Mutating a nanobody against tRNA (guanosine(18)-2'-O)-methyltransferase

Target sequence: MIEEQHLLTYLEGFITQERKERFSQILAQRTQYFTVAIEDIFQMHNTSAVVRTCEVFGVQTTHIIEKKYGKRLDSKIAMGAEKWVTIKRYSNTQSCIEELKLQGYRIVATVPAPSAIPLEHFNIDAKSAFFFGTERDGLSQEVISQADEFLTIPMVGFTESLNISVSVAIILQYLTNKLRKSSINWRLSKEEELLLQLQWTKNSVRSLTDVLSRYYSTKKL

Starting nanobody: QVQLVESGGGSVQAGGSLRLSCAASGSDFILYSVGWFRQAPGKEREGVAALIVNSGNTYYANSVKGRFTVSLDNAKNTVYLQMNSLKPEDTALYYCAALARLRGSSSGGSGDQYWGQGTQVTVSA

Folding the sequences together gives this model.
């Protein structure tokens, strides 16, 4: 942490005071208490909109499960949000679930079924990873069989499913608003803030490689 | 196919108790979530209680918390609703509900919603 703080202080000399203050303001609203996982084995368009939605509501990490990765987000849909959100990619669902359980998240399956817990009654007293499947196929048996909770958005129309990015937006808006009004410790730790601020500052420095090379050469002396 | 059959409904005076049972049967299946809904005449169906099979977590409507208890006998695939301190407002048709998947299904993994036929509970003042 002392090493990262020294590097951050050095790099902040290469960005404006306004940018530095903006990063601090936004970081104060970020959370890892909720996270989102998208099971999108065959399609990538929904993931760009989801990343943007997570960024807007301050959910720092988006988990993307897809067999084929290395494909970039659609920048016209993500609108640059990918620079400010942590994106973790997985080639299979089980790896994502194991990682999230290791990090202490309960697994919440979002489903259209009435037997799931309606959004307005959902309990937020545990760290939660919200899993979203495709509109056509929903979530896999791997997610469903390992879910600790089932969550639904109540619907009263003829259509009984929502676009994945709309579902994410409704759930995150409702639950992050509830979370911010609660007594739960949802904010980032000081360590988390420092590491993200460092990453975001690095993203903002021109010729970063040259700047880092100079920093490390000077420091070793 | 999964079938849900409720039993244990009936009439009782206010302050009394009833225990509803719901037997799940059919082809080889896996239960994910089980629970109870109710519908009073002229009203919308509402969720009463739910149990998540994997975690054992339970959920209750605010109107029944502390009075009703949902439980599952996994060996018998039977879900129960113990209803205590019954009020006239609890009068309704009570439905067993489940999210379940038939083993060997090739359609997605989310499971399907199943409903019972309902059992009447009447609570007199």
């Amino acid at each position: 942490m002392i090493e990262e703080q020294h590097l951050l202080t050095y790099l902040e000399g290469f960005i404006t005071q306004e940018r530095k203050e903006r990063f601090s303001q936004i970081l104060a609203q970020r959370t890892q208490y909720f996270t989102v996982a998208i099971e999108d084995i065959f399609q990538m368009h929904n993931t760009s909109a989801v990343v943007r939605t997570c960024e807007v509501f301050g959910v720092q990490t988006t988990h993307i499960i897809e067999k084929k990765y290395g494909k970039r987000l659609d920048s016209k849909i993500a609108m640059g949000a990918e620079k400010w959100v942590t994106i973790k990619r997985y080639s299979n669902t089980q790896s994502c679930i194991e990682e999230l359980k290791l990090q202490g998240y309960r697994i919440v399956a979002t489903v259209p079924a009435p037997s799931a817990i309606p959004l307005e009654h959902f309990n937020i007293d545990a760290k939660s990873a919200f899993f979203f499947g495709t509109e056509r196929d929903g979530l896999s048996q791997e997610v469903i069989s390992q879910a600790d909770e089932f969550l639904t958005i109540p619907m009263v129309g003829f259509t009984e499913s929502l676009n994945i990015s709309v579902s994410v937006a409704i759930i995150l808006q409702y639950l992050t608003n509830k979370l911010r009004k609660s007594s739960i410790n949802w904010r980032l730790s000081k360590e988390e803030e420092l590491l993200l601020q460092l990453q975001w500052t690095k993203n903002s420095v021109r010729s970063l490689t040259d700047v880092l090379s100079r920093y490390y050469s000077t420091k070793k002396l | 196919q999964v079938q849900l059959v409720e039993s244990g409904g009936g009439s009782v005076q206010a302050g009394g108790s009833l225990r509803l049972s719901c037997a799940a049967s059919g082809s080889d299946f896996i239960l994910y979530s089980v629970g109870w809904f109710r519908q009073a005449p002229g009203k919308e169906r509402e969720g009463v209680a739910a149990l998540i099979v994997n975690s054992g977590n339970t959920y209750y409507a605010n109107s029944v918390k502390g009075r009703f208890t949902v439980s599952l006998d996994n060996a018998k695939n039977t879900v129960y609703l113990q209803m205590n301190s019954l009020k006239p407002e609890d009068t309704a048709l009570y439905y067993c509900a489940a999210l379940a998947r038939l083993r060997g299904s090739s359609s997605g993994g989310s499971g399907d919603q199943y409903w019972g036929q309902g059992t009447q509970v009447t609570v007199s003042a």

Numbering runs sequentially along each chain and follows no antibody scheme. All structures and outcomes here were computed, and none was checked by experiment.

The site took in a target loop at V111 to P118, a stretch from D137 through a short helix (Q141 to Q146), and D148 and the strand at E149/F150. In the starting model, the nanobody's Y32, I52 and L99 gathered around target F150, while its N57 and Y59 hydrogen-bonded to target E149. Nanobody F37, Q113 and W115 lay against target P114. Each mutant was built on the best design so far, the incumbent, and compared with it. Changes always refer to the nanobody.

With I52S/G108R, the modelled interface improved. In CDR2, I52 had rested on target F150, whereas serine hydrogen-bonded to target E149, a natural partner for a hydroxyl. In CDR3, G108 had grazed target D137, and arginine only brushed D137 and L139. Elsewhere, nanobody L99 gained a backbone hydrogen bond to target S115, and nanobody R101 lost its packing with target Q141. The two changes could not be credited separately, and both were carried forward.

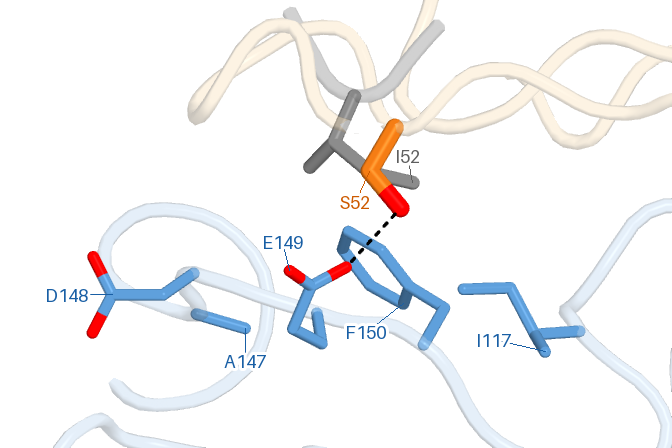
I52S near target I117, D148, E149 and F150, with the old side chain gray, the new one orange and target residues blue. In every panel, a dashed line is a polar contact in that particular model; the text counts only contacts that most of the models share.

L99D/S110N, both in CDR3, was predicted to be severely damaging. L99 had contacted target F150 and bonded through its backbone to target S115, while S110 had leaned on target V111. The mutant could not be placed reliably. Putting a carboxylate beside an aromatic ring, near an already acidic patch, was a plausible cause, but S110N may have contributed.

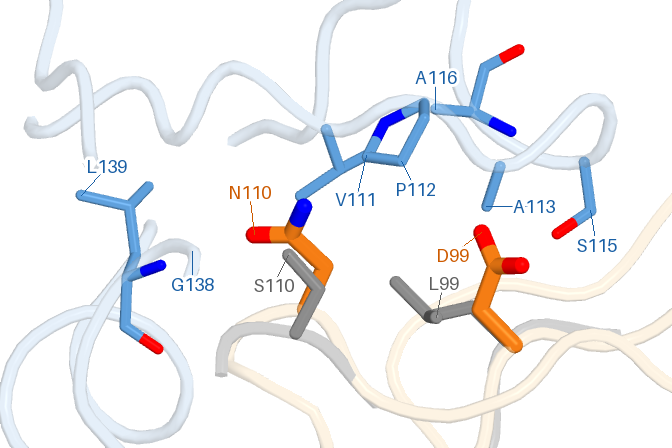
L99D/S110N laid onto the earlier design's pose, with target V111, P112, A113, S115 and L139.

R108V gave lower predicted affinity. Arginine's faint contacts with target D137 and L139 gave way to valine sitting against target I144. Nanobody G109 lost a backbone hydrogen bond to target D137, and nanobody S55 lost its packing with target D148. The short, branched side chain may have shifted CDR3, so a new hydrophobic contact brought no net benefit. R108 stayed.

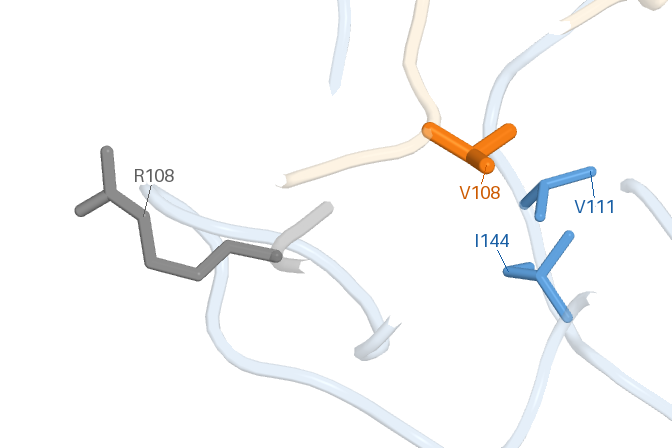
R108V with target V111 and I144, the old binder laid onto the new pose.

For S107F, the predicted effect was strongly negative. This CDR3 serine had only skimmed target S140 and Q141, yet the mutant had no dependable binding mode. Such faint contacts did not explain the result, though a rigid aromatic ring might have disturbed the loop's shape.

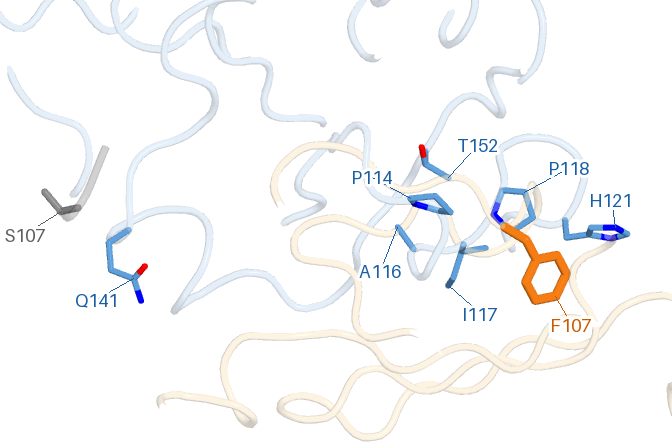
S107F laid onto the earlier design's pose, with target P114, I117, P118, H121 and Q141.

Y59L/Q113L was predicted to be very harmful. In CDR2, the Y59 ring had covered target I117, P118 and H121. In CDR3, Q113 had lain along target A113, P114 and S115, bonding to both the backbone and the side chain of S115. Leucine offers neither a flat ring nor a polar tip, and no convincing complex emerged. Either change could have been responsible.

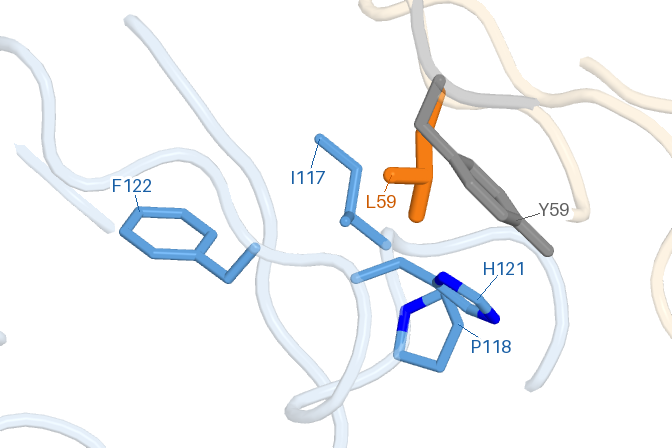
Y59L laid onto the earlier design's pose, with target I117, P118, H121 and F122.

N54P raised predicted affinity. The CDR2 asparagine had hydrogen-bonded to the backbone of target S145 and A147, and proline instead nestled against target D148 and F150. Nanobody S52 gained a bond to the D148 backbone, and nanobody R101 returned to target Q141. In exchange, nanobody S55 lost its D148 contacts and nanobody G109 its bond to target D137. Proline's compact ring probably suited the F150 surface and may have stiffened the turn. This mutant became the incumbent.

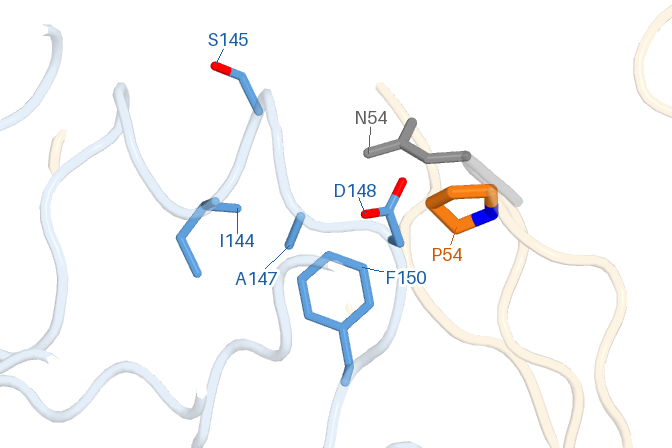
N54P with target I144, S145, A147, D148 and F150.

The modelled interface deteriorated sharply with L51F/Y59R, both in CDR2. L51 had made no consistent target contact, while Y59 had again covered target I117, P118 and H121. The mutant's placement was too uncertain to interpret. Arginine may have been a poor substitute for the ring, or phenylalanine may have upset the nanobody's own packing. Both mutants that removed Y59 fared badly, but each carried a second change.

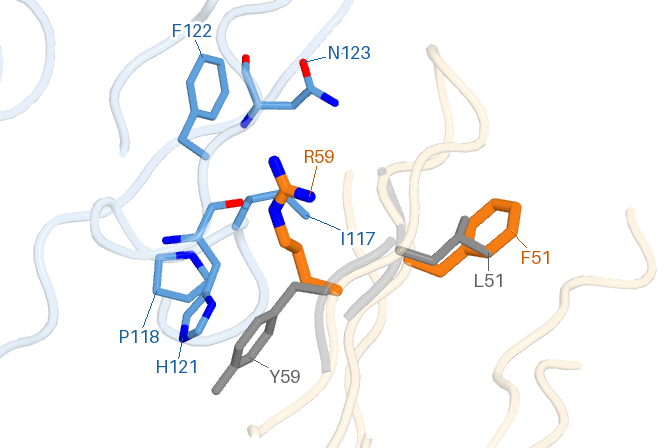
L51F/Y59R laid onto the earlier design's pose, with target I117, P118, H121 and F122.

Y32K, in CDR1, was predicted to be tolerated, with no clear gain. Tyrosine had hydrogen-bonded to target Q141 and touched I144, S145 and F150. Lysine kept only I144 and F150, presumably through its aliphatic stem. Meanwhile, nanobody R108 formed a salt bridge with target E39 and touched S140, nanobody G109 regained its bond to target D137, and nanobody Q113 left target A113. An aromatic ring appeared dispensable here, but the incumbent stood.

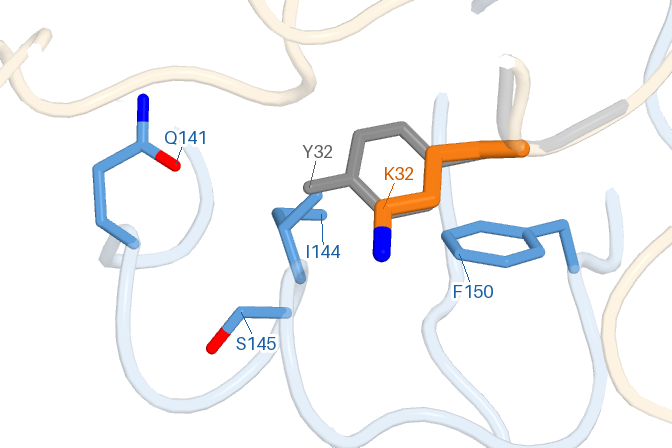
Y32K with target Q141, I144, S145 and F150.

The predicted effect of R108K was neutral. Arginine had been in marginal contact with target D137 and L139, and lysine just reached D137. Given the valine result, a long, flexible, positive side chain seemed to suit this spot near an aspartate, with no special need for arginine. The change was not adopted.

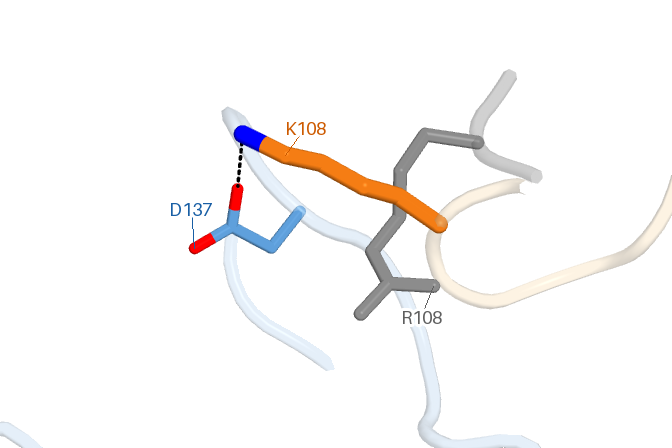
R108K with target D137, the old binder laid onto the new pose.

P54I made predicted affinity much lower. Proline had fitted against target D148 and F150, and with isoleucine the model no longer settled on a credible complex. Since asparagine had also been workable, hydrophobicity alone was unlikely to be what this position needed. Proline and asparagine both suit tight turns, whereas beta-branched isoleucine often does not.

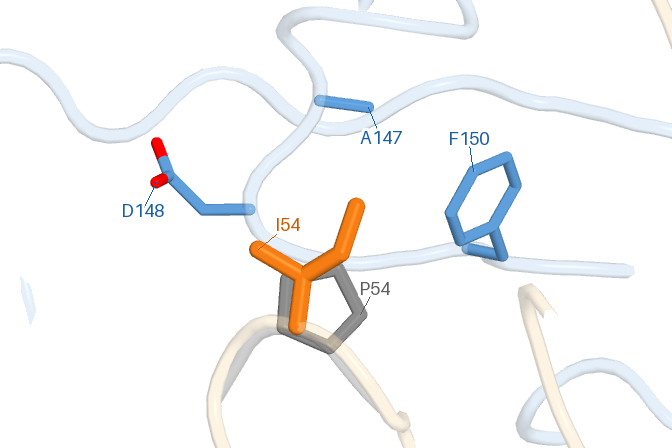
P54I with target A147, D148 and F150.

Y32R was predicted to be advantageous. Arginine gave up tyrosine's bond to target Q141 but kept the packing with I144 and F150 and added hydrogen bonds to the backbone of I144 and S145. Nanobody S52 lost its bond to the target D148 backbone. The guanidinium group can donate to several carbonyls near the end of a helix, which may explain why it helped where the equally charged lysine had not. The change was carried forward.

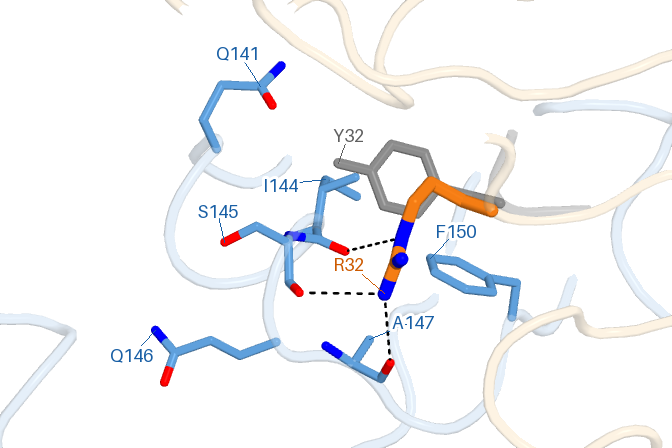
Y32R with target Q141, I144, S145, A147 and F150.

S55T, in CDR2, was predicted to be harmful. Threonine preserved serine's hydrogen bond to target E149 and added packing with D148 and E149, while nanobody S52 recovered its bond to the D148 backbone. These extra contacts did not account for the decline, although branching might have strained the turn next to P54. Serine was retained.

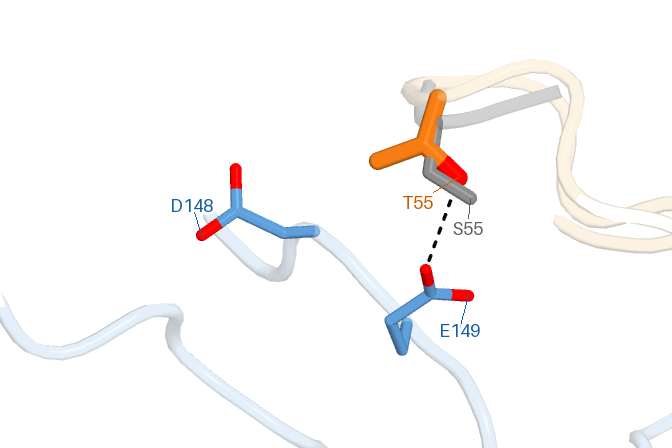
S55T with target D148 and E149.

S33D had a heavily negative predicted effect. The CDR1 serine had hydrogen-bonded to the backbone of target S115 and touched F150, and the mutant yielded no trustworthy docking arrangement. Aspartate probably introduced a poorly solvated charge there, and it normally cannot donate a hydrogen bond as a hydroxyl can.

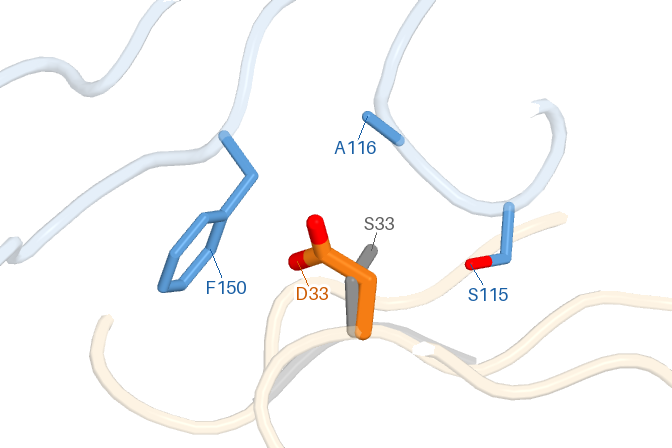
S33D laid onto the earlier design's pose, with target S115, A116 and F150.

Q113F left predicted affinity about the same. Glutamine had contacted target A113 and P114 and hydrogen-bonded to S115. Phenylalanine lost that bond but spread across target P112, A113 and P114, a good surface for an aromatic ring. Nanobody S33 switched its bond from the backbone to the side chain of target S115, and nanobody S110 bonded to the target L139 backbone. The glutamine bond thus looked replaceable, which pointed more suspicion at Y59L in the earlier double mutant. Q113 remained.

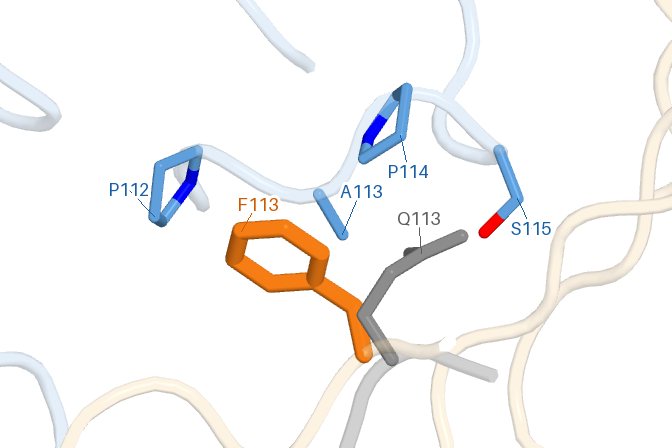
Q113F with target P112, A113, P114 and S115.

S107Q was predicted to be harmless, though no help. Serine had no persistent target contact in this incumbent, and glutamine merely grazed target Q141. The position apparently accepted a longer, flexible polar group, in contrast to phenylalanine. The incumbent was unchanged.

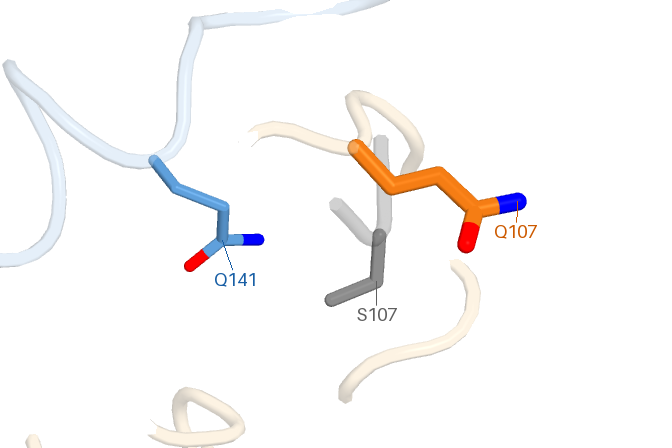
S107Q with target Q141.

The best design overall was Y32R/I52S/N54P/G108R. Its interface was confidently modelled and was predicted to be far better than the starting one.

Final nanobody: QVQLVESGGGSVQAGGSLRLSCAASGSDFILRSVGWFRQAPGKEREGVAALSVPSGNTYYANSVKGRFTVSLDNAKNTVYLQMNSLKPEDTALYYCAALARLRGSSSRGSGDQYWGQGTQVTVSA

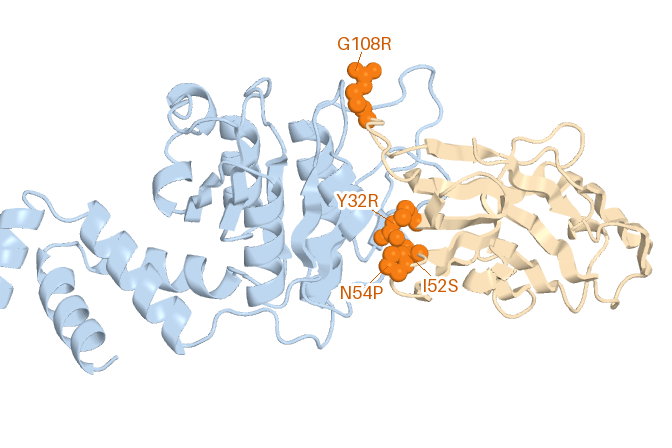
The whole final complex, with the target pale blue, the nanobody pale orange and side chains that differ from the start as orange spheres.

Taken together, the predictions favored surrounding target F150 with nanobody R32, S33, P54 and L99. Position 32 did best with arginine, which also reached the target backbone at I144 and S145. Position 33 favored serine over aspartate, and position 54 favored proline. Target E149 was served by small polar donors at nanobody S52, S55 and N57. On the target's proline-rich loop, the best model kept nanobody Y59 over I117, P118 and H121, and nanobody F37, W115 and Q113 against P114, with phenylalanine an acceptable alternative at 113. Near target D137, position 108 took arginine or lysine, while position 107 took serine or glutamine.

The predictions argued against aspartate at 33, the branched residues tried at 54, 55 and 108, and phenylalanine at 107. They also suggested leaving Y59 and L99 alone, although that evidence came only from double mutants.